How does a binder grip a surface that mixes greasy and positively charged side chains? That is the problem posed by the fungal ubiquitin-like protein pmt3/smt3, where a strand and a neighbouring helix present hydrophobic residues among lysines and an arginine. Every structure and binding outcome here is a computed prediction, untested by experiment.

Target: MNDERSNASEEREEKKPVSTEHVNLKDGNEVFFKIKRGTALKKLMETYCERQGKNMAAVRFLVDGERIQPTQSPEDLDMEDGDTIEVMM

Starting nanobody (VHH): QVKLQQSGGGLVQPGGSLRLSCAASESKVPYNTNGWYRQAPGNQRELVATISPGGRINYADSVKGRFTISRDNAKNTVYLQMNNLEPGDTAVYYCNLQERITPDLYPLYWGQGTQVTVSS

Here is the predicted structure of the unmutated complex.
């Protein structure tokens, strides 16, 4: 839908230039994701564990040394493009 | 684990052509957005071209009319045909696959990079 002919041009996400972030998960290897800043990290954590063959209950995810909650988003954690989530077993 | 294997780079004179290839190890090319990016020394990586699952293509302004992205779904491969190359096209070229898990979450896969050098 073109941004001028529909209602209020919502699509595309309001023009925010960086509404998504590149996030690296590091546990000895790097795994890369793109995620919207307001999206809870739960699905990212689940997808990572599924693709790496890891049990979510046995893994901790850290940003700046602090454990993150699955309900938090990159925006809640004040993450920037290219930031890393550390994965600890 | 999708792996992206690149080939086709090299040294070429201005005005010349090269074709880059990027083969995915799994059948994901038809269902996801694929792209080509490039990075010259000292610069940020920049988008060159993308192709969506529905076939929508976008090009950076600097390459429009000279580069063509395409794909062969049966071979699970994305191509970049680069014609009329200029010294400013010198860079390492990376292919990329963005796997859509949800509208908000995309695991990203990158090829290892292929050097393209345009010089007389």
């Amino acid at each position: 839908m073109n941004d001028e002919r529909s209602n209020a041009s919502e699509e595309r996400e309001e023009k925010k230039p960086v509404s998504t972030e590149h996030v690296n998960l590091k546990d000895g290897n790097e795994v890369f994701f793109k995620i919207k800043r307001g999206t809870a990290l739960k699905k990212l954590m689940e997808t990572y564990c599924e693709r790496q063959g890891k049990n979510m209950a046995a893994v901790r995810f850290l940003v700046d040394g602090e454990r993150i909650q699955p309900t938090q988003s990159p925006e809640d954690l004040d993450m920037e493009d290219g930031d890393t989530i550390e994965v600890m077993m | 684990q999708v792996k992206l294997q690149q080939s086709g780079g090299g040294l070429v004179q201005p005005g010349g052509s090269l074709r880059l290839s990027c083969a995915a190890s799994e059948s994901k090319v038809p269902y996801n957005t694929n792209g080509w990016y490039r990075q010259a020394p000292g610069n940020q990586r920049e988008l060159v071209a993308t192709i969506s699952p529905g076939g929508r293509i976008n090009y950076a302004d600097s390459v429009k009319g000279r580069f063509t992205i395409s794909r062969d779904n049966a071979k699970n491969t994305v191509y970049l045909q680069m014609n009329n190359l200029e010294p400013g096209d010198t860079a390492v070229y990376y292919c990329n696959l963005q796997e859509r898990i949800t509208p908000d979450l995309y695991p990203l896969y990158w090829g290892q990079g292929t050097q393209v050098t345009v010089s007389s």

Residues are numbered sequentially along each chain, without an antibody numbering scheme. The nanobody meets the target mainly through its CDR3 loop. Each variant is built on, and compared with, the template, meaning the best design so far.

Q: Does L105I/Y106F in CDR3 favour binding or disfavour it?

A: It is predicted to disfavour it, and the variant cannot be placed reliably on the target. In the template, L105 nestles among target F33, I35, K43 and L44, while Y106 pairs its backbone with target K34. Isoleucine branches closer to the backbone and phenylalanine lacks the hydroxyl, but their effects cannot be separated.

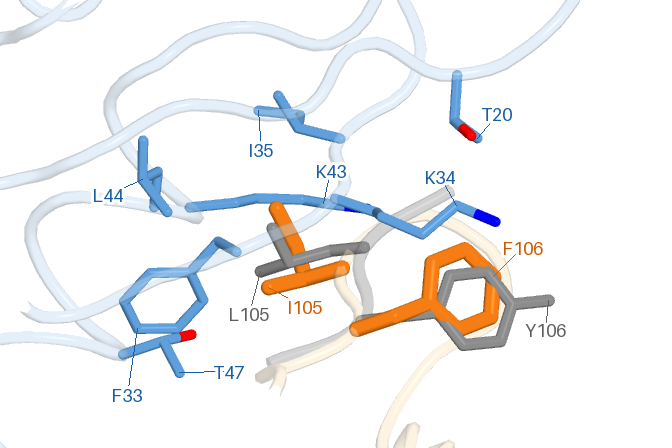
L105I/Y106F near target F33, K34, I35, K43 and L44, with old side chains gray, new ones orange and target residues blue. Dashes in these pictures mark polar contacts in a single prediction; only those that persist from model to model count as bonds in the text.

Q: Is Y106I a neutral change as far as binding goes?

A: No, it is predicted to be detrimental. Isoleucine keeps both the backbone hydrogen bond and the packing with target K34, so the contacts leave the loss unexplained. A flat ring may cover the lysine's long chain better.

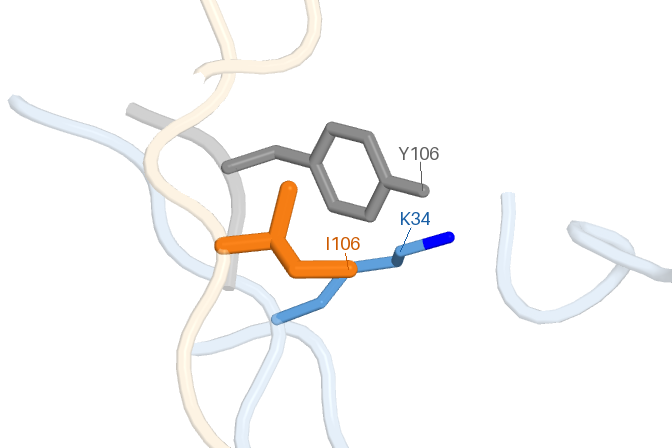
Y106I beside target K34.

Q: If we make D104E, do we lose affinity?

A: Yes, predicted affinity falls. Binder D104 rests against target K36 and T39, forming a salt bridge with the first and a hydrogen bond with the second. Glutamate keeps the packing and a backbone bond to K36 but loses both polar side-chain links, perhaps through its extra length. Binder I101 gains contact with target K43. The starting design remains the template.

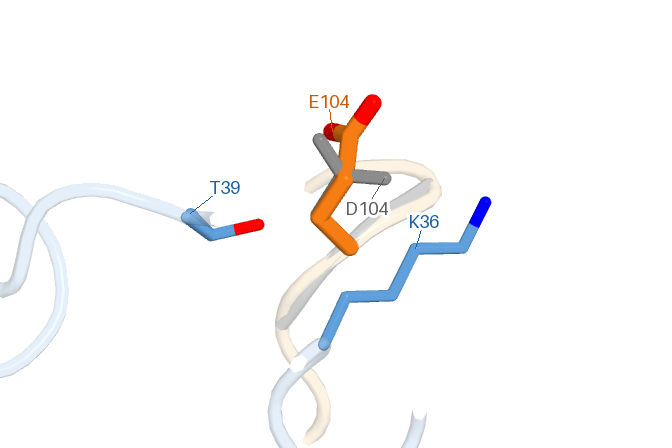
D104E with target K36 and T39.

Q: How would you describe the impact of D104I on binding?

A: Strongly negative, most likely, with no dependable model of the complex. Isoleucine cannot make aspartate's side-chain bonds to target K36 and T39, and its branched bulk may also sit awkwardly in this loop.

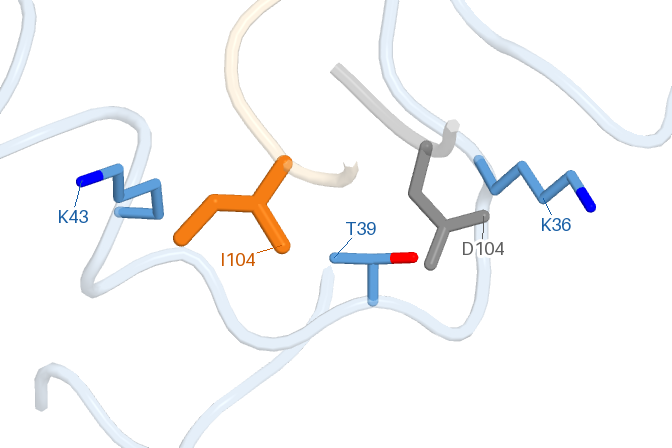
D104I laid onto the template's pose, near target K36, T39 and K43.

Q: Is binding to the target worse or better with Q98L?

A: Worse, by prediction. Binder Q98 hydrogen bonds to target K34, whereas leucine merely leans on it. Binder Y106 and L108 also lose their packing against K34, and L108 against target F33. The lysine seems to prefer a polar partner here.

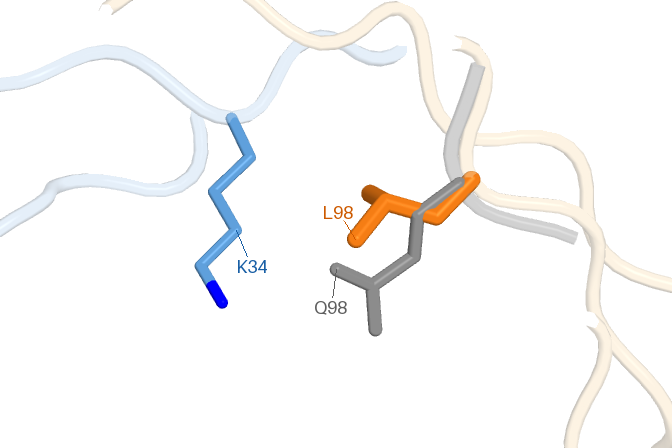
Q98L next to target K34.

Q: Does E99P favour binding or disfavour it?

A: It heavily disfavours predicted binding, leaving no trustworthy placement. Binder E99 forms a salt bridge with target R51. Proline removes that charge, but it also restricts the backbone and lacks an amide hydrogen, so it may distort CDR3.

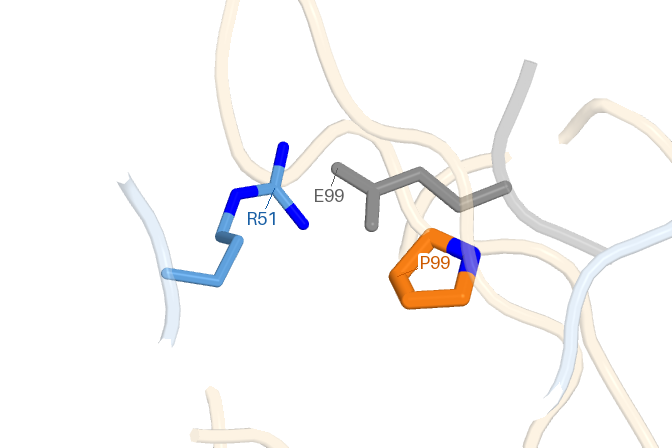
E99P laid onto the template's pose, near target R51.

Q: Is Y31D/S52T a neutral change as far as binding goes?

A: No, it is predicted to be beneficial, and this variant becomes the template. Neither binder position, 31 in CDR1 or 52 in CDR2, touches the target consistently before or after. The contacts offer no explanation, and neither substitution can be credited alone.

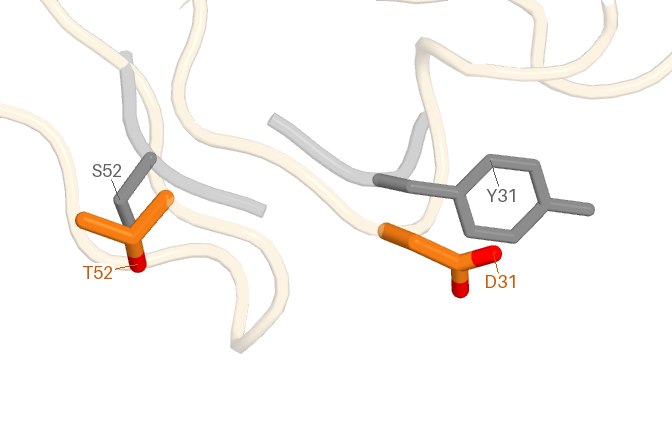
Y31D/S52T, with no target residue close enough to draw.

Q: If we make L105W/L108M, do we lose affinity?

A: Yes, predicted affinity falls steeply, and no convincing complex emerges. Binder L105 occupies the hydrophobic patch around target I35 and L44, while L108 lies along target F32, F33 and K34, bonding to the backbone of F32. Tryptophan may be too large, or methionine too flexible; either or both could be responsible.

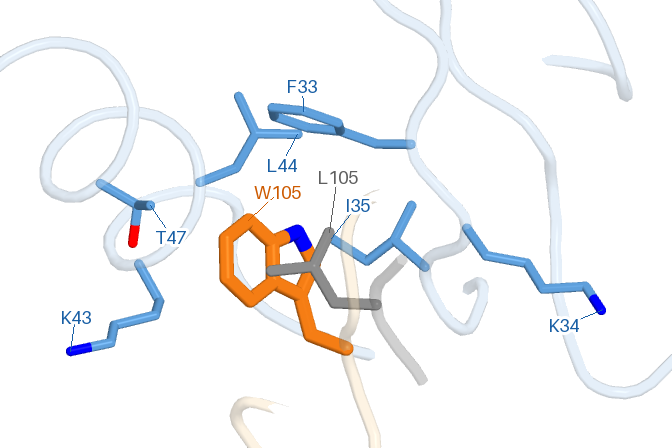
The L105W substitution among target F33, I35, K43 and L44.

Q: How would you describe the impact of P107L on binding?

A: Positive, most likely. Binder P107 touches only target F33. Leucine keeps that contact and reaches target R51 as the nanobody settles into a different position. Its longer side chain plausibly fills the space between strand and helix better. P107L joins Y31D/S52T in the template.

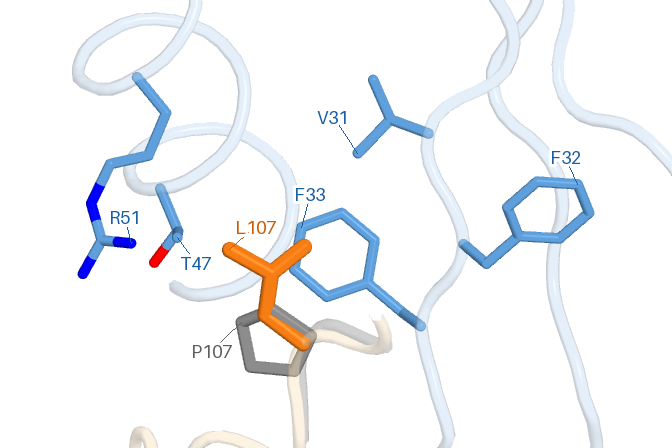
P107L near target V31, F33, T47 and R51.

Q: Is binding to the target worse or better with D104T?

A: Neither; it is predicted to be about unchanged, so the template keeps D104. The binder moves, and threonine retains the packing, the backbone bond to target K36 and the hydrogen bond to target T39. The salt bridge to K36 is lost, suggesting that this template can spare it.

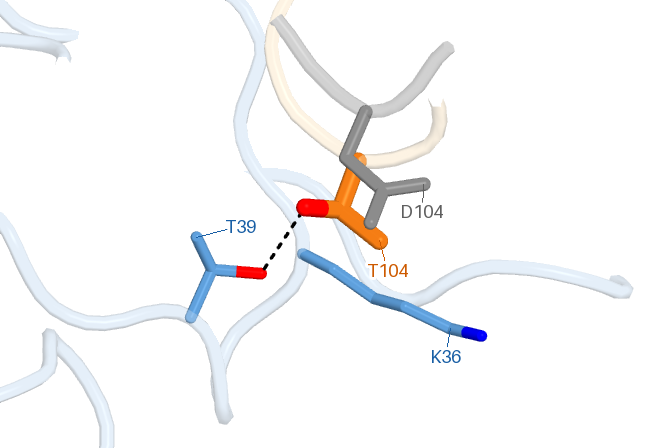
D104T with target K36 and T39.

Q: Does L105Y favour binding or disfavour it?

A: The prediction is that it disfavours it. Tyrosine touches the same target residues as leucine: F33, I35, K43 and L44. Contacts alone therefore miss the difference, though a rigid ring with a polar tip may fit this patch less snugly.

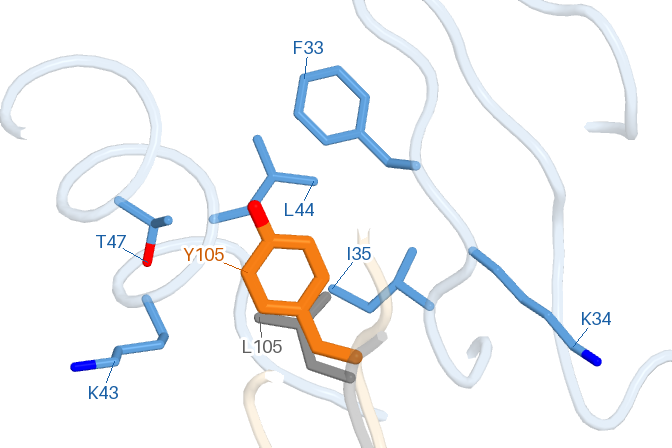
L105Y among target F33, I35, K43 and L44.

Q: Is L107Y a neutral change as far as binding goes?

A: Yes, it is predicted to be roughly neutral. With the binder repositioned, tyrosine keeps leucine's contacts with target F33 and R51, reaches target V31 and hydrogen bonds to target Q52. There appears to be room for a ring, but extra contacts bring no clear gain, and L107 stays.

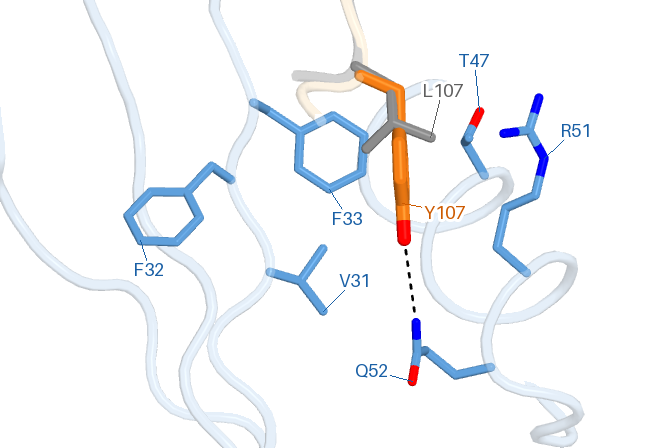
L107Y near target V31, F33, R51 and Q52.

Q: If we make L105N, do we lose affinity?

A: Yes, predicted affinity drops sharply, and the binding arrangement becomes uncertain. Asparagine is close to leucine in size, but it brings a polar amide to target F33, I35 and L44. Burying it there would probably cost its bonds to water with little in return.

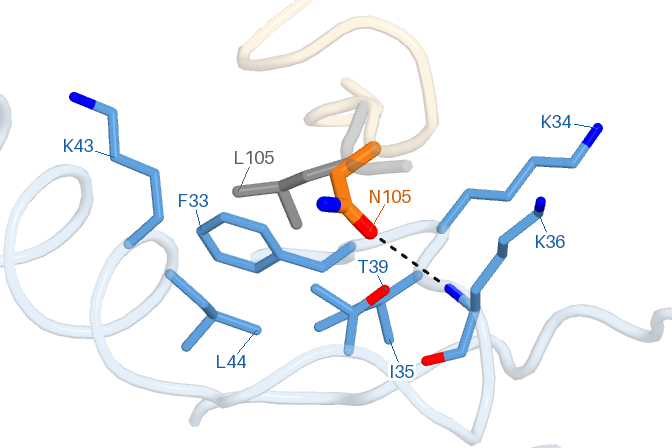
L105N near target F33, I35, K43 and L44.

Q: How would you describe the impact of I101D/L107F on binding?

A: Very negative, most likely. Binder I101 lies against target K43 and T47; aspartate leaves K43, hydrogen bonds to T47 and forms a salt bridge with target R51. Phenylalanine at 107 adds contacts with target V31, T47 and Y48. The binder shifts, its T102 meets K43, and its L105 loses target F33.

Since tyrosine is tolerated at 107, suspicion leans toward the charge at 101, but neither substitution is tested alone.

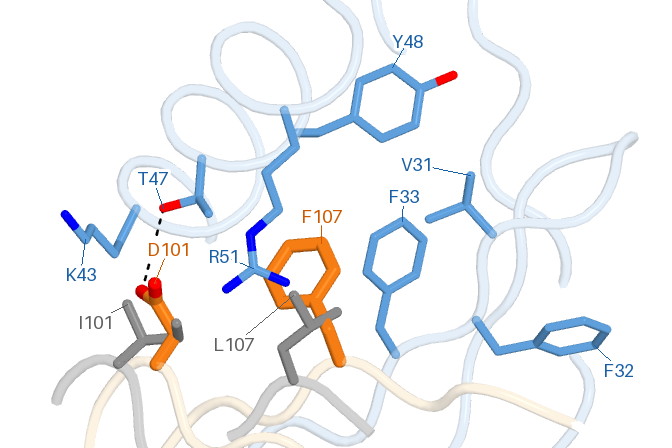
I101D/L107F near target F33, K43, T47, Y48 and R51.

Q: Is binding to the target worse or better with E99K?

A: Neither; predicted binding is much the same, and E99 stays. The nanobody adjusts its position, and lysine finds no lasting partner to replace the salt bridge with target R51. That bridge thus looks dispensable here, suggesting that proline's earlier damage comes from its effect on the backbone.

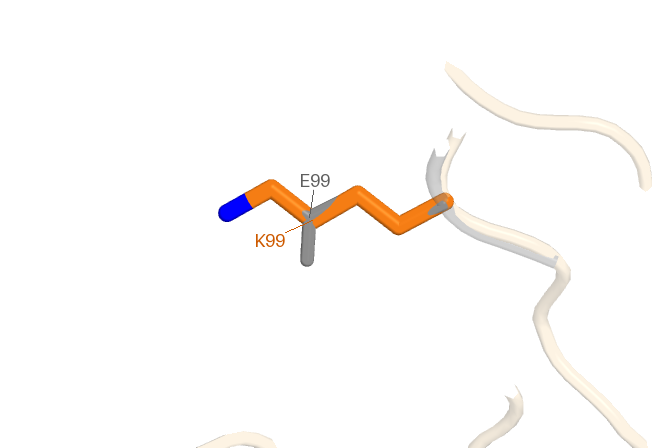
E99K, with the old binder laid onto the new pose and no target residue close enough to draw.

Q: Does D104M favour binding or disfavour it?

A: Neither, the prediction suggests, so the template is unchanged. Methionine gives up aspartate's polar side-chain links but keeps the backbone bond to target K36 and the packing against K36 and T39. Those may suffice in this template, so being nonpolar need not be the reason isoleucine fails in the starting design.

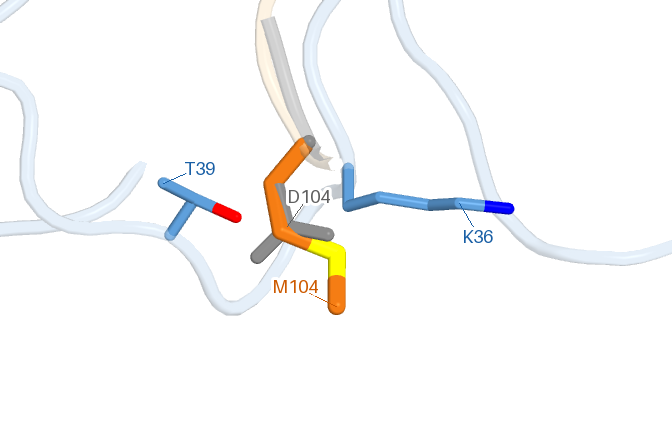
D104M with target K36 and T39.

Q: Is D104E, made on the present template, a neutral change as far as binding goes?

A: Yes, it is predicted to be about neutral, and D104 is retained. The binder shifts, and glutamate again loses the salt bridge to target K36 and the hydrogen bond to target T39 while keeping the backbone bond and packing. The same substitution hurts the starting design, so the intervening changes seem to make this position more forgiving.

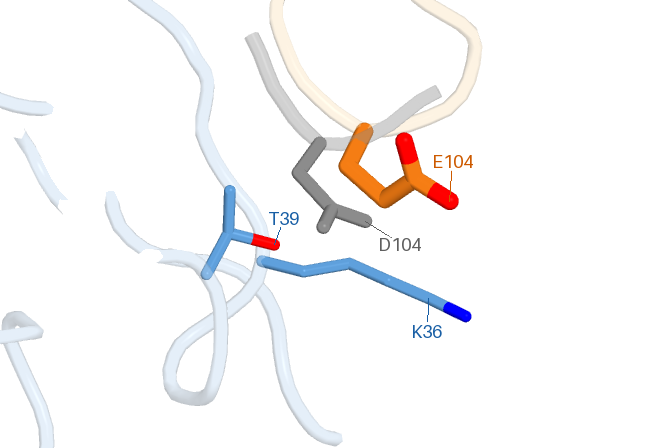
D104E near target K36 and T39, with the old binder laid onto the new pose.

Q: If we make Q98E, do we lose affinity?

A: No, we are predicted to gain it, and this variant becomes the template. Binder Q98 by now only grazes target K34. Glutamate, similar in shape but negatively charged, forms a salt bridge with it as the binder resettles. Together with the loss on Q98L, this suggests that the position rewards complementing the lysine's charge.

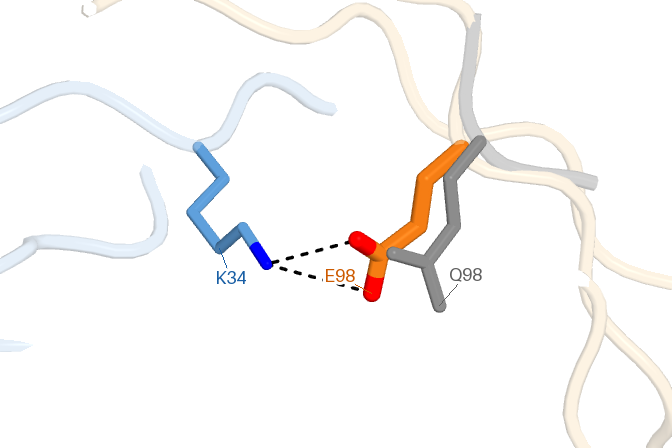
Q98E next to target K34.

The best design overall carries Y31D/S52T/Q98E/P107L. It is predicted to bind far better than the starting nanobody, and its interface is modelled with confidence.

Final design: QVKLQQSGGGLVQPGGSLRLSCAASESKVPDNTNGWYRQAPGNQRELVATITPGGRINYADSVKGRFTISRDNAKNTVYLQMNNLEPGDTAVYYCNLEERITPDLYLLYWGQGTQVTVSS

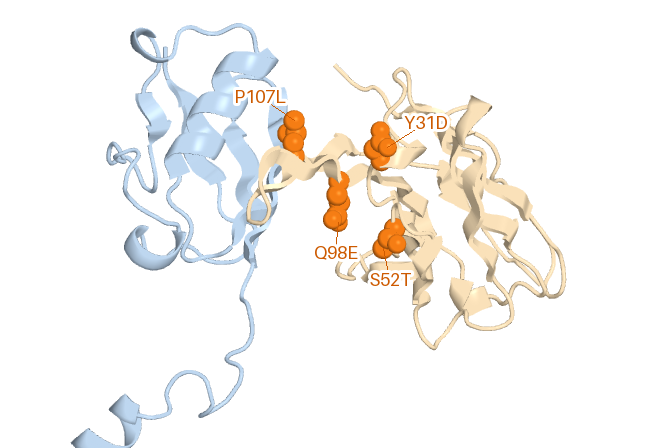
The whole final complex, with the target pale blue, the binder pale orange and side chains that differ from the start as orange spheres.

What does this target want from a binder? The predictions favour a CDR3 that runs along the target's strand, with binder positions 104, 106 and 108 bonding to the backbone of target K36, K34 and F32. They favour leucine at 105 in the hydrophobic patch, leucine or tyrosine at 107 against target F33 and R51, tyrosine over isoleucine at 106, and glutamate at 98 facing target K34. I101 and L108 are sensible to keep, though each is replaced only within a pair, and Y31D/S52T helps for reasons the contacts do not reveal.

Salt bridges are not equally valuable: in the later template, those from binder 99 and 104 can go at little predicted cost. The predictions argue against polar or bulky replacements at 105, leucine at 98, proline at 99, the I101D/L107F pair and, at least in the starting design, isoleucine or glutamate at 104.